An arginine on a loop of the target, a Roadblock/LAMTOR2 domain-containing protein from Actinoalloteichus, marked the binding site, where it met a cluster of acidic side chains on a two-helix, 64-residue minibinder. Beside it ran strands bearing mostly small residues. Every structure and binding outcome described here came from prediction, and nothing was measured.

Target sequence: MTASCAAAVSVHTATGGSFTLVLVANRSAGSVSLACRGRGFASFASREAGLLLRTVTTERPSATTTFNVIDRARQTGQLRVTVLGPRAIMQVAVGNLVLQRFIVPDRATLATATARVVDHLAEARSA

Starting binder sequence: SKELKELKAAKNELSEDYETMKFMKKRGEKGEEGNEASESFMKSMAKFLKALRKAIIELIKELQ

Folding the sequences together gives this model.
Amino acid sequence: MTASCAAAVSVHTATGGSFTLVLVANRSAGSVSLACRGRGFASFASREAGLLLRTVTTERPSATTTFNVIDRARQTGQLRVTVLGPRAIMQVAVGNLVLQRFIVPDRATLATATARVVDHLAEARSA
Amino acid sequence: SKELKELKAAKNELSEDYETMKFMKKRGEKGEEGNEASESFMKSMAKFLKALRKAIIELIKELQ
Repeated sequence: MTASCAAAVSVHTATGGSFTLVLVANRSAGSVSLACRGRGFASFASREAGLLLRTVTTERPSATTTFNVIDRARQTGQLRVTVLGPRAIMQVAVGNLVLQRFIVPDRATLATATARVVDHLAEARSA
Repeated sequence: SKELKELKAAKNELSEDYETMKFMKKRGEKGEEGNEASESFMKSMAKFLKALRKAIIELIKELQ
């Protein structure tokens, strides 16, 4: 199975617009990329994808995790994921500049998407 | 070299944008998000071709 793996999550912006967040596993790079409205904006390694999965599957009513990502200008940024009950808030920033901020109304869908891409990357490493 | 690092990065971006566009097409995504995915792919292709040209030029210089 050499096909790449992609998964979609419905998200909202702070201004109320709905759009599709796409996670793409890139076996060649060993990473997951995030695309908002069809445009890639950040990527992170499989280790960070595992942290994301653990965060969004937490049994706690709230939790926050922050980890490094790389933007499309090859700059290091931060992805902050805050779980609030059934929702998650995701924010990507480089320095003081927020690149993306959105709400995942159903964090279970993000958990499913993240698990899929993590599993896909794990299969490549075992080959 | 710097040119090879840039080429690898551009190739990864192109691959990711291609997969995003393909995935959204298979999902039947219509309208603006589908158009944006196609536009991003085209921009990533242009960026990749530019990086490839630079890498080829540097290779030619090394052969001199």

The binder's first helix surrounded this arginine, target Arg72, with Glu13, Glu16 and Asp17. Farther along, binder Thr20, Phe23 and Met24 covered target Val22, with Phe23 also spanning target Ala6, Ala7 and Ala8. The second helix lay against target Thr20, Arg37, Gly38 and Arg39.

## Round 1: Lys5Glu/Asp17Tyr

The binder substitutions Lys5Glu/Asp17Tyr were predicted to destabilize the complex severely. Lys5 had made no lasting contact, whereas Asp17 had formed a salt bridge with target Arg72. The variant could not be placed reliably on the target. Trading that bridge for a bulky ring was the likelier cause, although the substitutions were not separated.

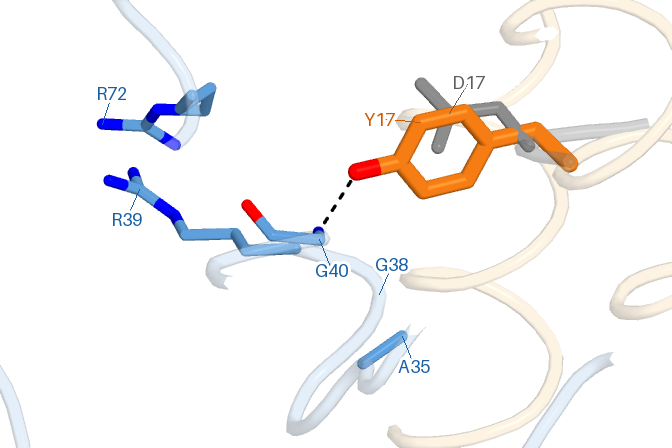
Asp17Tyr, with the old side chain in gray, the new one in orange, and target Ala35, Gly38, Arg39, Gly40 and Arg72 in blue. These views use one predicted model apiece and draw its polar contacts as dashes; the description keeps to bonds found in a majority of the models.

## Round 2: Glu19Ala

With Glu19Ala, the modelled interaction got stronger. The first-helix glutamate had hydrogen-bonded to target Ser4; alanine instead grazed target Val24, and binder Tyr18 gained contact with target Met1. A small nonpolar group probably suited the valine's surroundings better than a carboxylate. This variant became the running best.

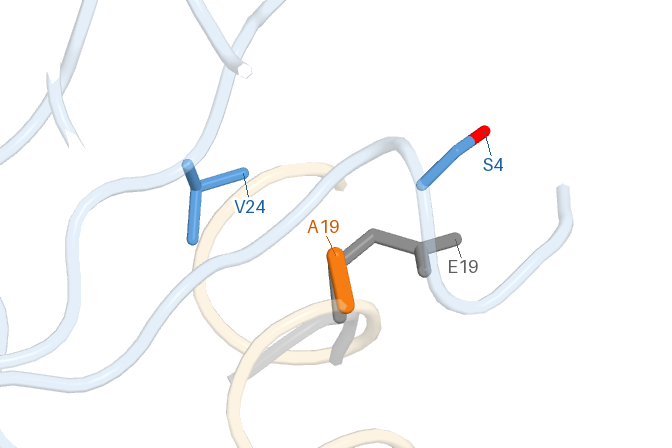
Glu19Ala beside target Ser4 and Val24.

## Round 3: Thr20Val

Thr20Val was predicted to be deleterious. The binder's threonine had rested against target Val22 and Gly38, while valine only brushed these and target Val24 and Ala35. Binder Glu16 also switched its hydrogen bond from target Asn26 to Ser33. Although the side chains are similar in size, replacing a hydroxyl with a methyl may have altered how the helix sat.

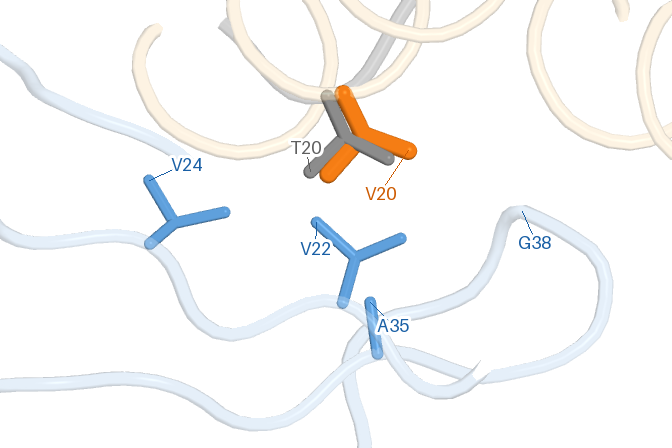
Thr20Val among target Val22, Val24, Ala35 and Gly38.

## Round 4: Tyr18Leu/Arg27Ile

Tyr18Leu/Arg27Ile made the modelled interaction much weaker. On the first helix, Tyr18 had reached target Met1 and Arg27 had lain against target Ala8. The shorter replacements may have lost these peripheral contacts, but no dependable bound arrangement emerged, and neither could be blamed alone.

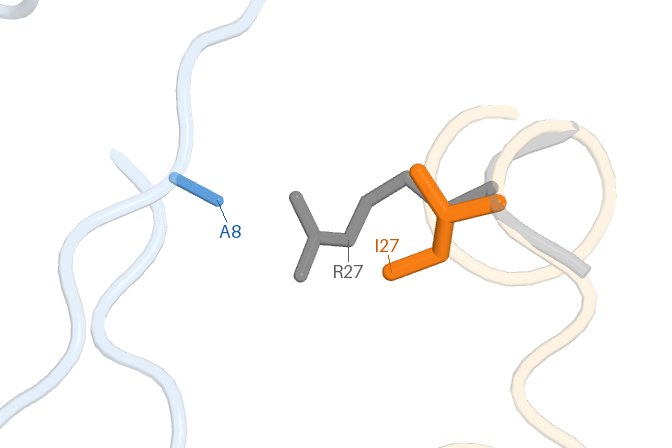
Arg27Ile near target Ala8, with the variant superimposed on the earlier design's pose.

## Round 5: Glu58Gln

Glu58Gln was predicted to be neutral. Neither side chain, late in the second helix, engaged the target, and the contact between binder Tyr18 and target Met1 disappeared without evident cost. The running best still carried only Glu19Ala.

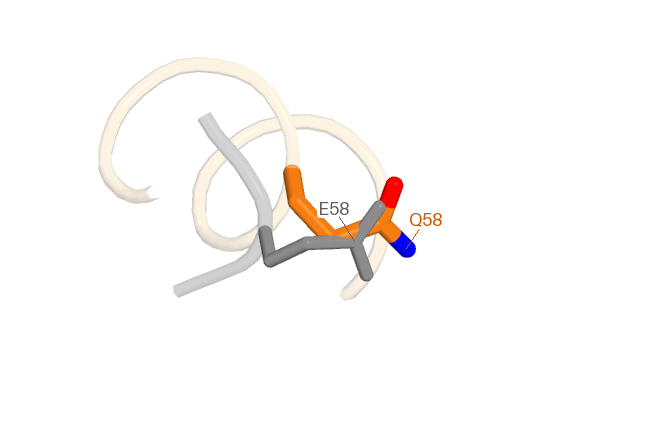
Glu58Gln, with no target residue near enough to draw.

## Round 6: Ala37Met

The modelled interaction weakened with Ala37Met. Both residues met target Gly38 from the second helix, but with methionine present, binder Glu33 lost its hydrogen bonds to target Thr20 and its contact with target Phe19. The longer side chain probably disturbed a close fit, and new contacts from binder Met24 and Ser40 did not compensate.

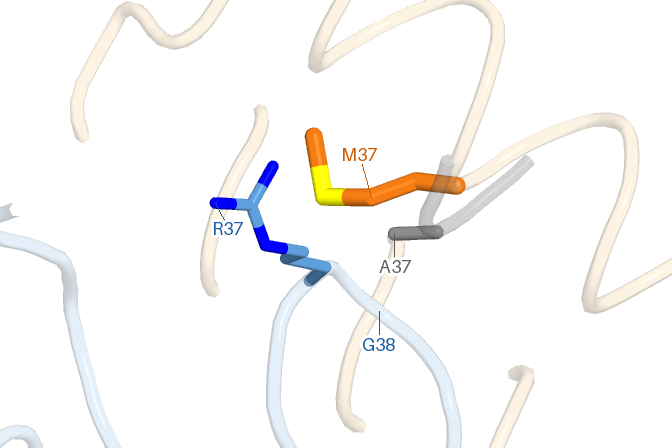
Ala37Met next to target Arg37 and Gly38.

## Round 7: Lys47Ile

Lys47Ile left predicted stability about the same. The second-helix lysine had only skimmed target Arg72, and isoleucine made no persistent contact, so there was apparently little to lose. The substitution was not kept.

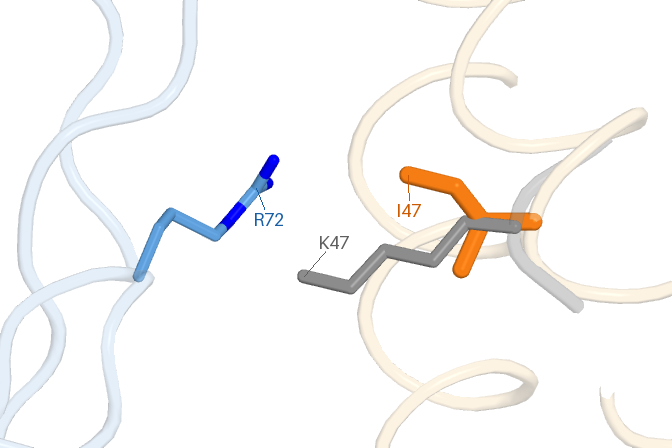
Lys47Ile and target Arg72.

## Round 8: Glu13Arg

Glu13Arg was predicted to destabilize the complex. The glutamate had lain alongside target Arg72. Arginine stayed there and hydrogen-bonded to that residue's backbone, but it brought positive charges together, and binder Glu16 lost its salt bridge to target Arg72. The electrostatic cost seemed to outweigh the added hydrogen bonding.

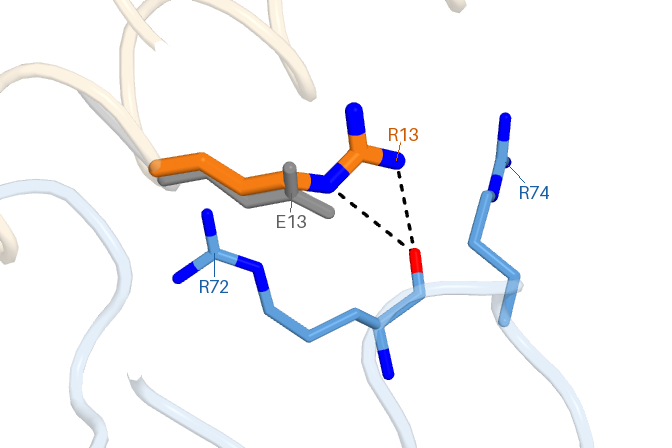
Glu13Arg near target Arg72 and Arg74.

## Round 9: Ala9Asp/Glu16Asp

Ala9Asp/Glu16Asp was predicted to stabilize the complex. Binder Ala9 had scarcely reached target Arg74, whereas Asp9 formed a salt bridge with it. The shortened Asp16 gave up the bridge to target Arg72 but kept a hydrogen bond to target Asn26 and contact with target Ser33, while binder Ala19 settled against target Val24. The new charge pair, a closer fit or both could have helped. Both substitutions joined Glu19Ala in the running best.

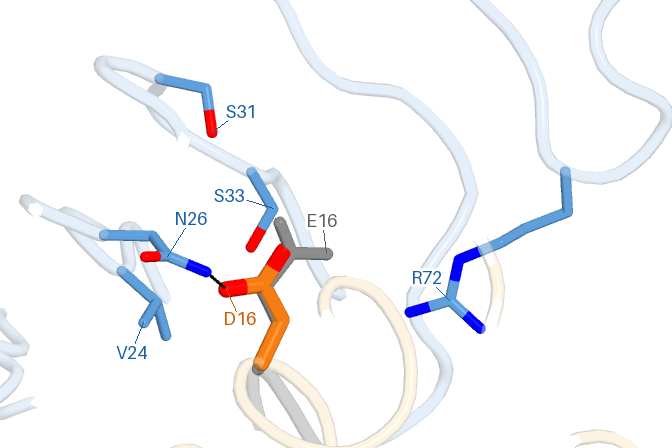
Glu16Asp with target Val24, Asn26, Ser31, Ser33 and Arg72.

## Round 10: Glu36Asn

Glu36Asn was predicted to be beneficial. In the running best, this second-helix glutamate had formed a salt bridge with target Arg39. Asparagine instead hydrogen-bonded to that arginine and to the backbone of target Arg37, and nestled against target Gly38. A short amide, able to donate as well as accept hydrogen bonds, apparently matched this turn better. It was carried forward.

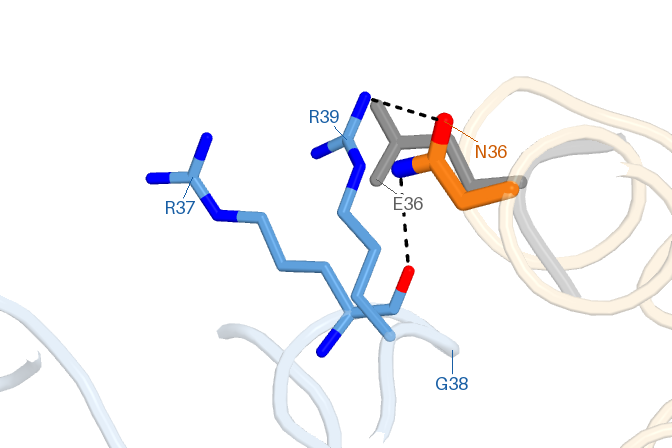
Glu36Asn beside target Arg37, Gly38 and Arg39.

## Round 11: Asp16Glu/Asn36Glu

With Asp16Glu/Asn36Glu, the modelled interaction got far weaker. Binder Glu16 recovered its salt bridge with target Arg72, but Glu36 lacked asparagine's hydrogen bonds, and binder Asn12, Tyr18 and Ala19 lost their contacts with target Ala29, Met1 and Val24, respectively. The longer side chains may have held the helices off the surface. Round 10 implicated position 36, while the share of position 16 remained uncertain.

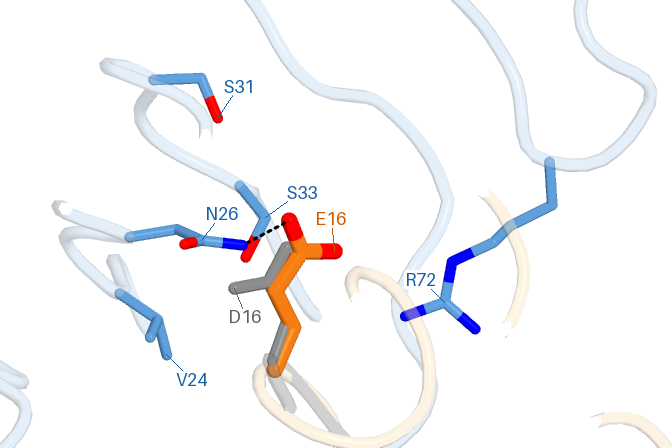
Asp16Glu with target Val24, Asn26, Ser31, Ser33 and Arg72.

## Round 12: Glu58Gln

Glu58Gln, now made in the round 10 design, again had no appreciable predicted effect. Binder position 58 stayed outside the interface with either side chain, and glutamate was retained.

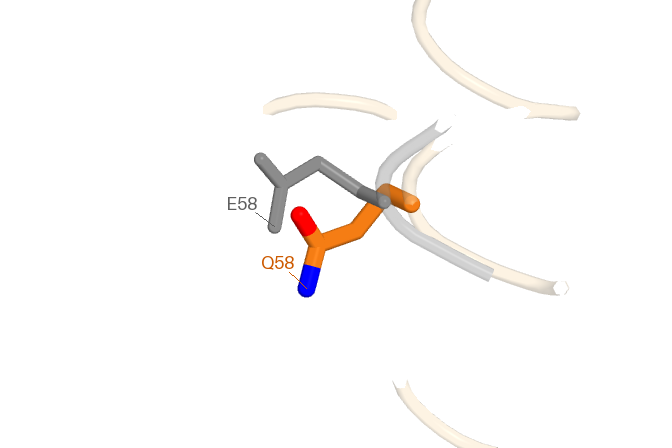
Glu58Gln, with no target residue within drawing range.

## Round 13: Leu14Gln/Phe23Gln

Leu14Gln/Phe23Gln was predicted to be strongly deleterious. Binder Leu14 had only grazed target Met1, and Gln14 made no stable contact. Gln23 left the phenylalanine's seat on the target's alanines and Val22 to hydrogen-bond with target Ser4 and the backbone of Ala6. The binder shifted, and its Asp9 lost the salt bridge to target Arg74. Losing the ring's nonpolar cover was the likelier cause, though Leu14Gln could have contributed.

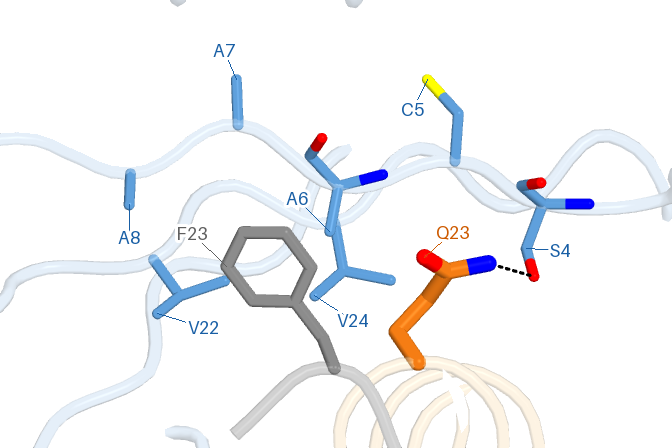
Phe23Gln with target Ser4, Cys5, Ala6, Ala7, Ala8, Val22 and Val24.

## Round 14: Thr20Val

Thr20Val, repeated in the newer background, was predicted to be neutral. The binder's threonine had contacted target Val22 and Gly38; valine now sat against target Ala35 and Gly38, more snugly than in round 3. That fit may explain why the earlier penalty vanished, but the running best kept threonine.

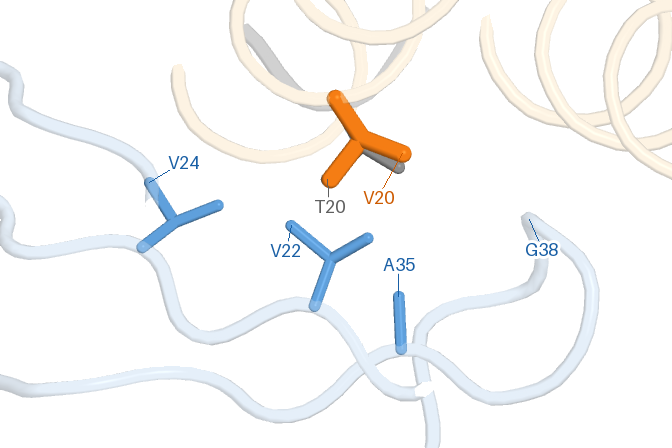
Thr20Val near target Val22, Val24, Ala35 and Gly38.

## Round 15: Met21Leu/Gly34Ala

The modelled interaction was essentially unchanged by Met21Leu/Gly34Ala. These positions, one on each helix, had no sustained target contact before or after. Binder Met24 gained contact with target Gly38 as binder Tyr18 left target Met1, and the pair was not adopted.

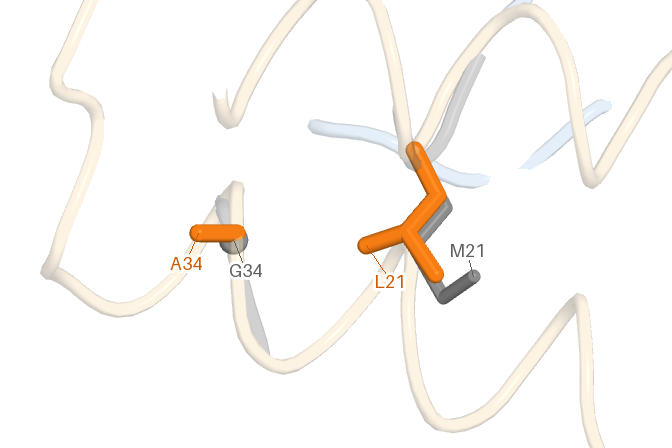
Met21Leu/Gly34Ala, with no target residue close enough to show.

## Round 16: Thr20Val/Met24Tyr

Thr20Val/Met24Tyr was predicted neither to stabilize nor to destabilize the complex. Valine behaved as in round 14, and tyrosine kept methionine's contact with target Val22 while extending to target Gly38. Binder Phe23 lost touch with target Ala7, and binder Glu33 lay less closely against target Thr20, perhaps offsetting any gain. Neither substitution was kept.

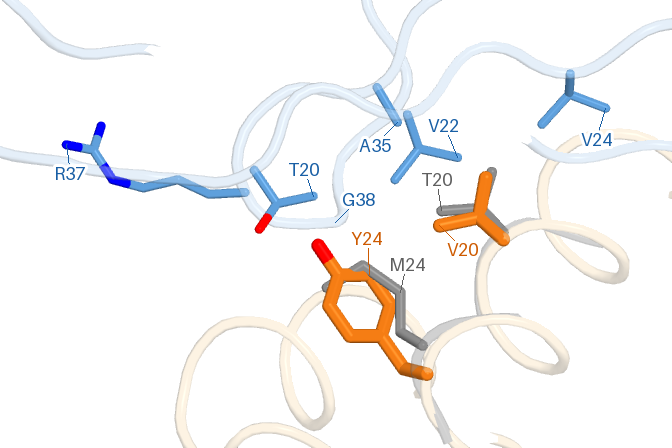
Thr20Val/Met24Tyr with target Thr20, Val22, Val24, Ala35, Arg37 and Gly38.

## What the target wants from a binder

The best design overall came from round 10 and carried Ala9Asp/Glu16Asp/Glu19Ala/Glu36Asn. Its modelled interaction was much stronger than that of the starting design, and its interface was predicted with confidence.

Final binder sequence: SKELKELKDAKNELSDDYATMKFMKKRGEKGEEGNNASESFMKSMAKFLKALRKAIIELIKELQ

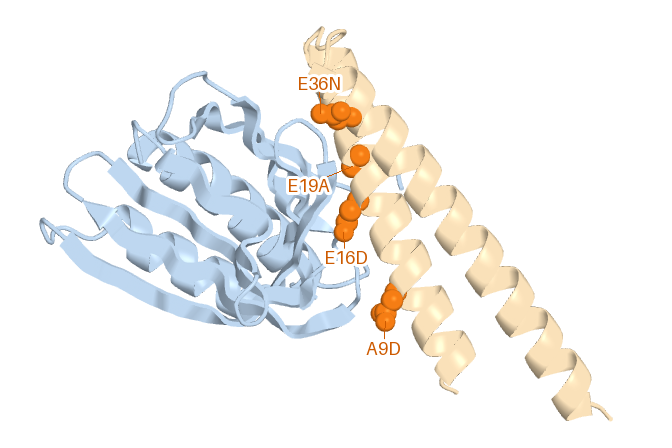
The final complex, with the target in pale blue, the binder in pale orange and side chains that differ from the start as orange spheres.

The predictions favored an acidic face on the binder's first helix: Asp9 toward target Arg74, Glu13 and Asp17 toward target Arg72, and the short Asp16 toward target Asn26. The benefit of Asp9 and Asp16 was seen only as a pair. Over the target's alanines and valines, they favored a small nonpolar residue at binder position 19 and retained an aromatic ring at 23, while positions 20 and 24 tolerated valine and tyrosine in the final background. On the second helix, they favored Glu33 for hydrogen bonds to target Thr20, with a short amide at 36 and a small side chain at 37 against the turn around target Gly38.

The predictions argued against positive charge at binder position 13, bulk at 37, and glutamate at 19 or 36. Paired substitutions also warned against replacing Asp17 or Phe23, or Tyr18 and Arg27 together, and changes outside the interface offered no predicted gain. Close fit appeared to matter at least as much as an extra salt bridge or hydrogen bond.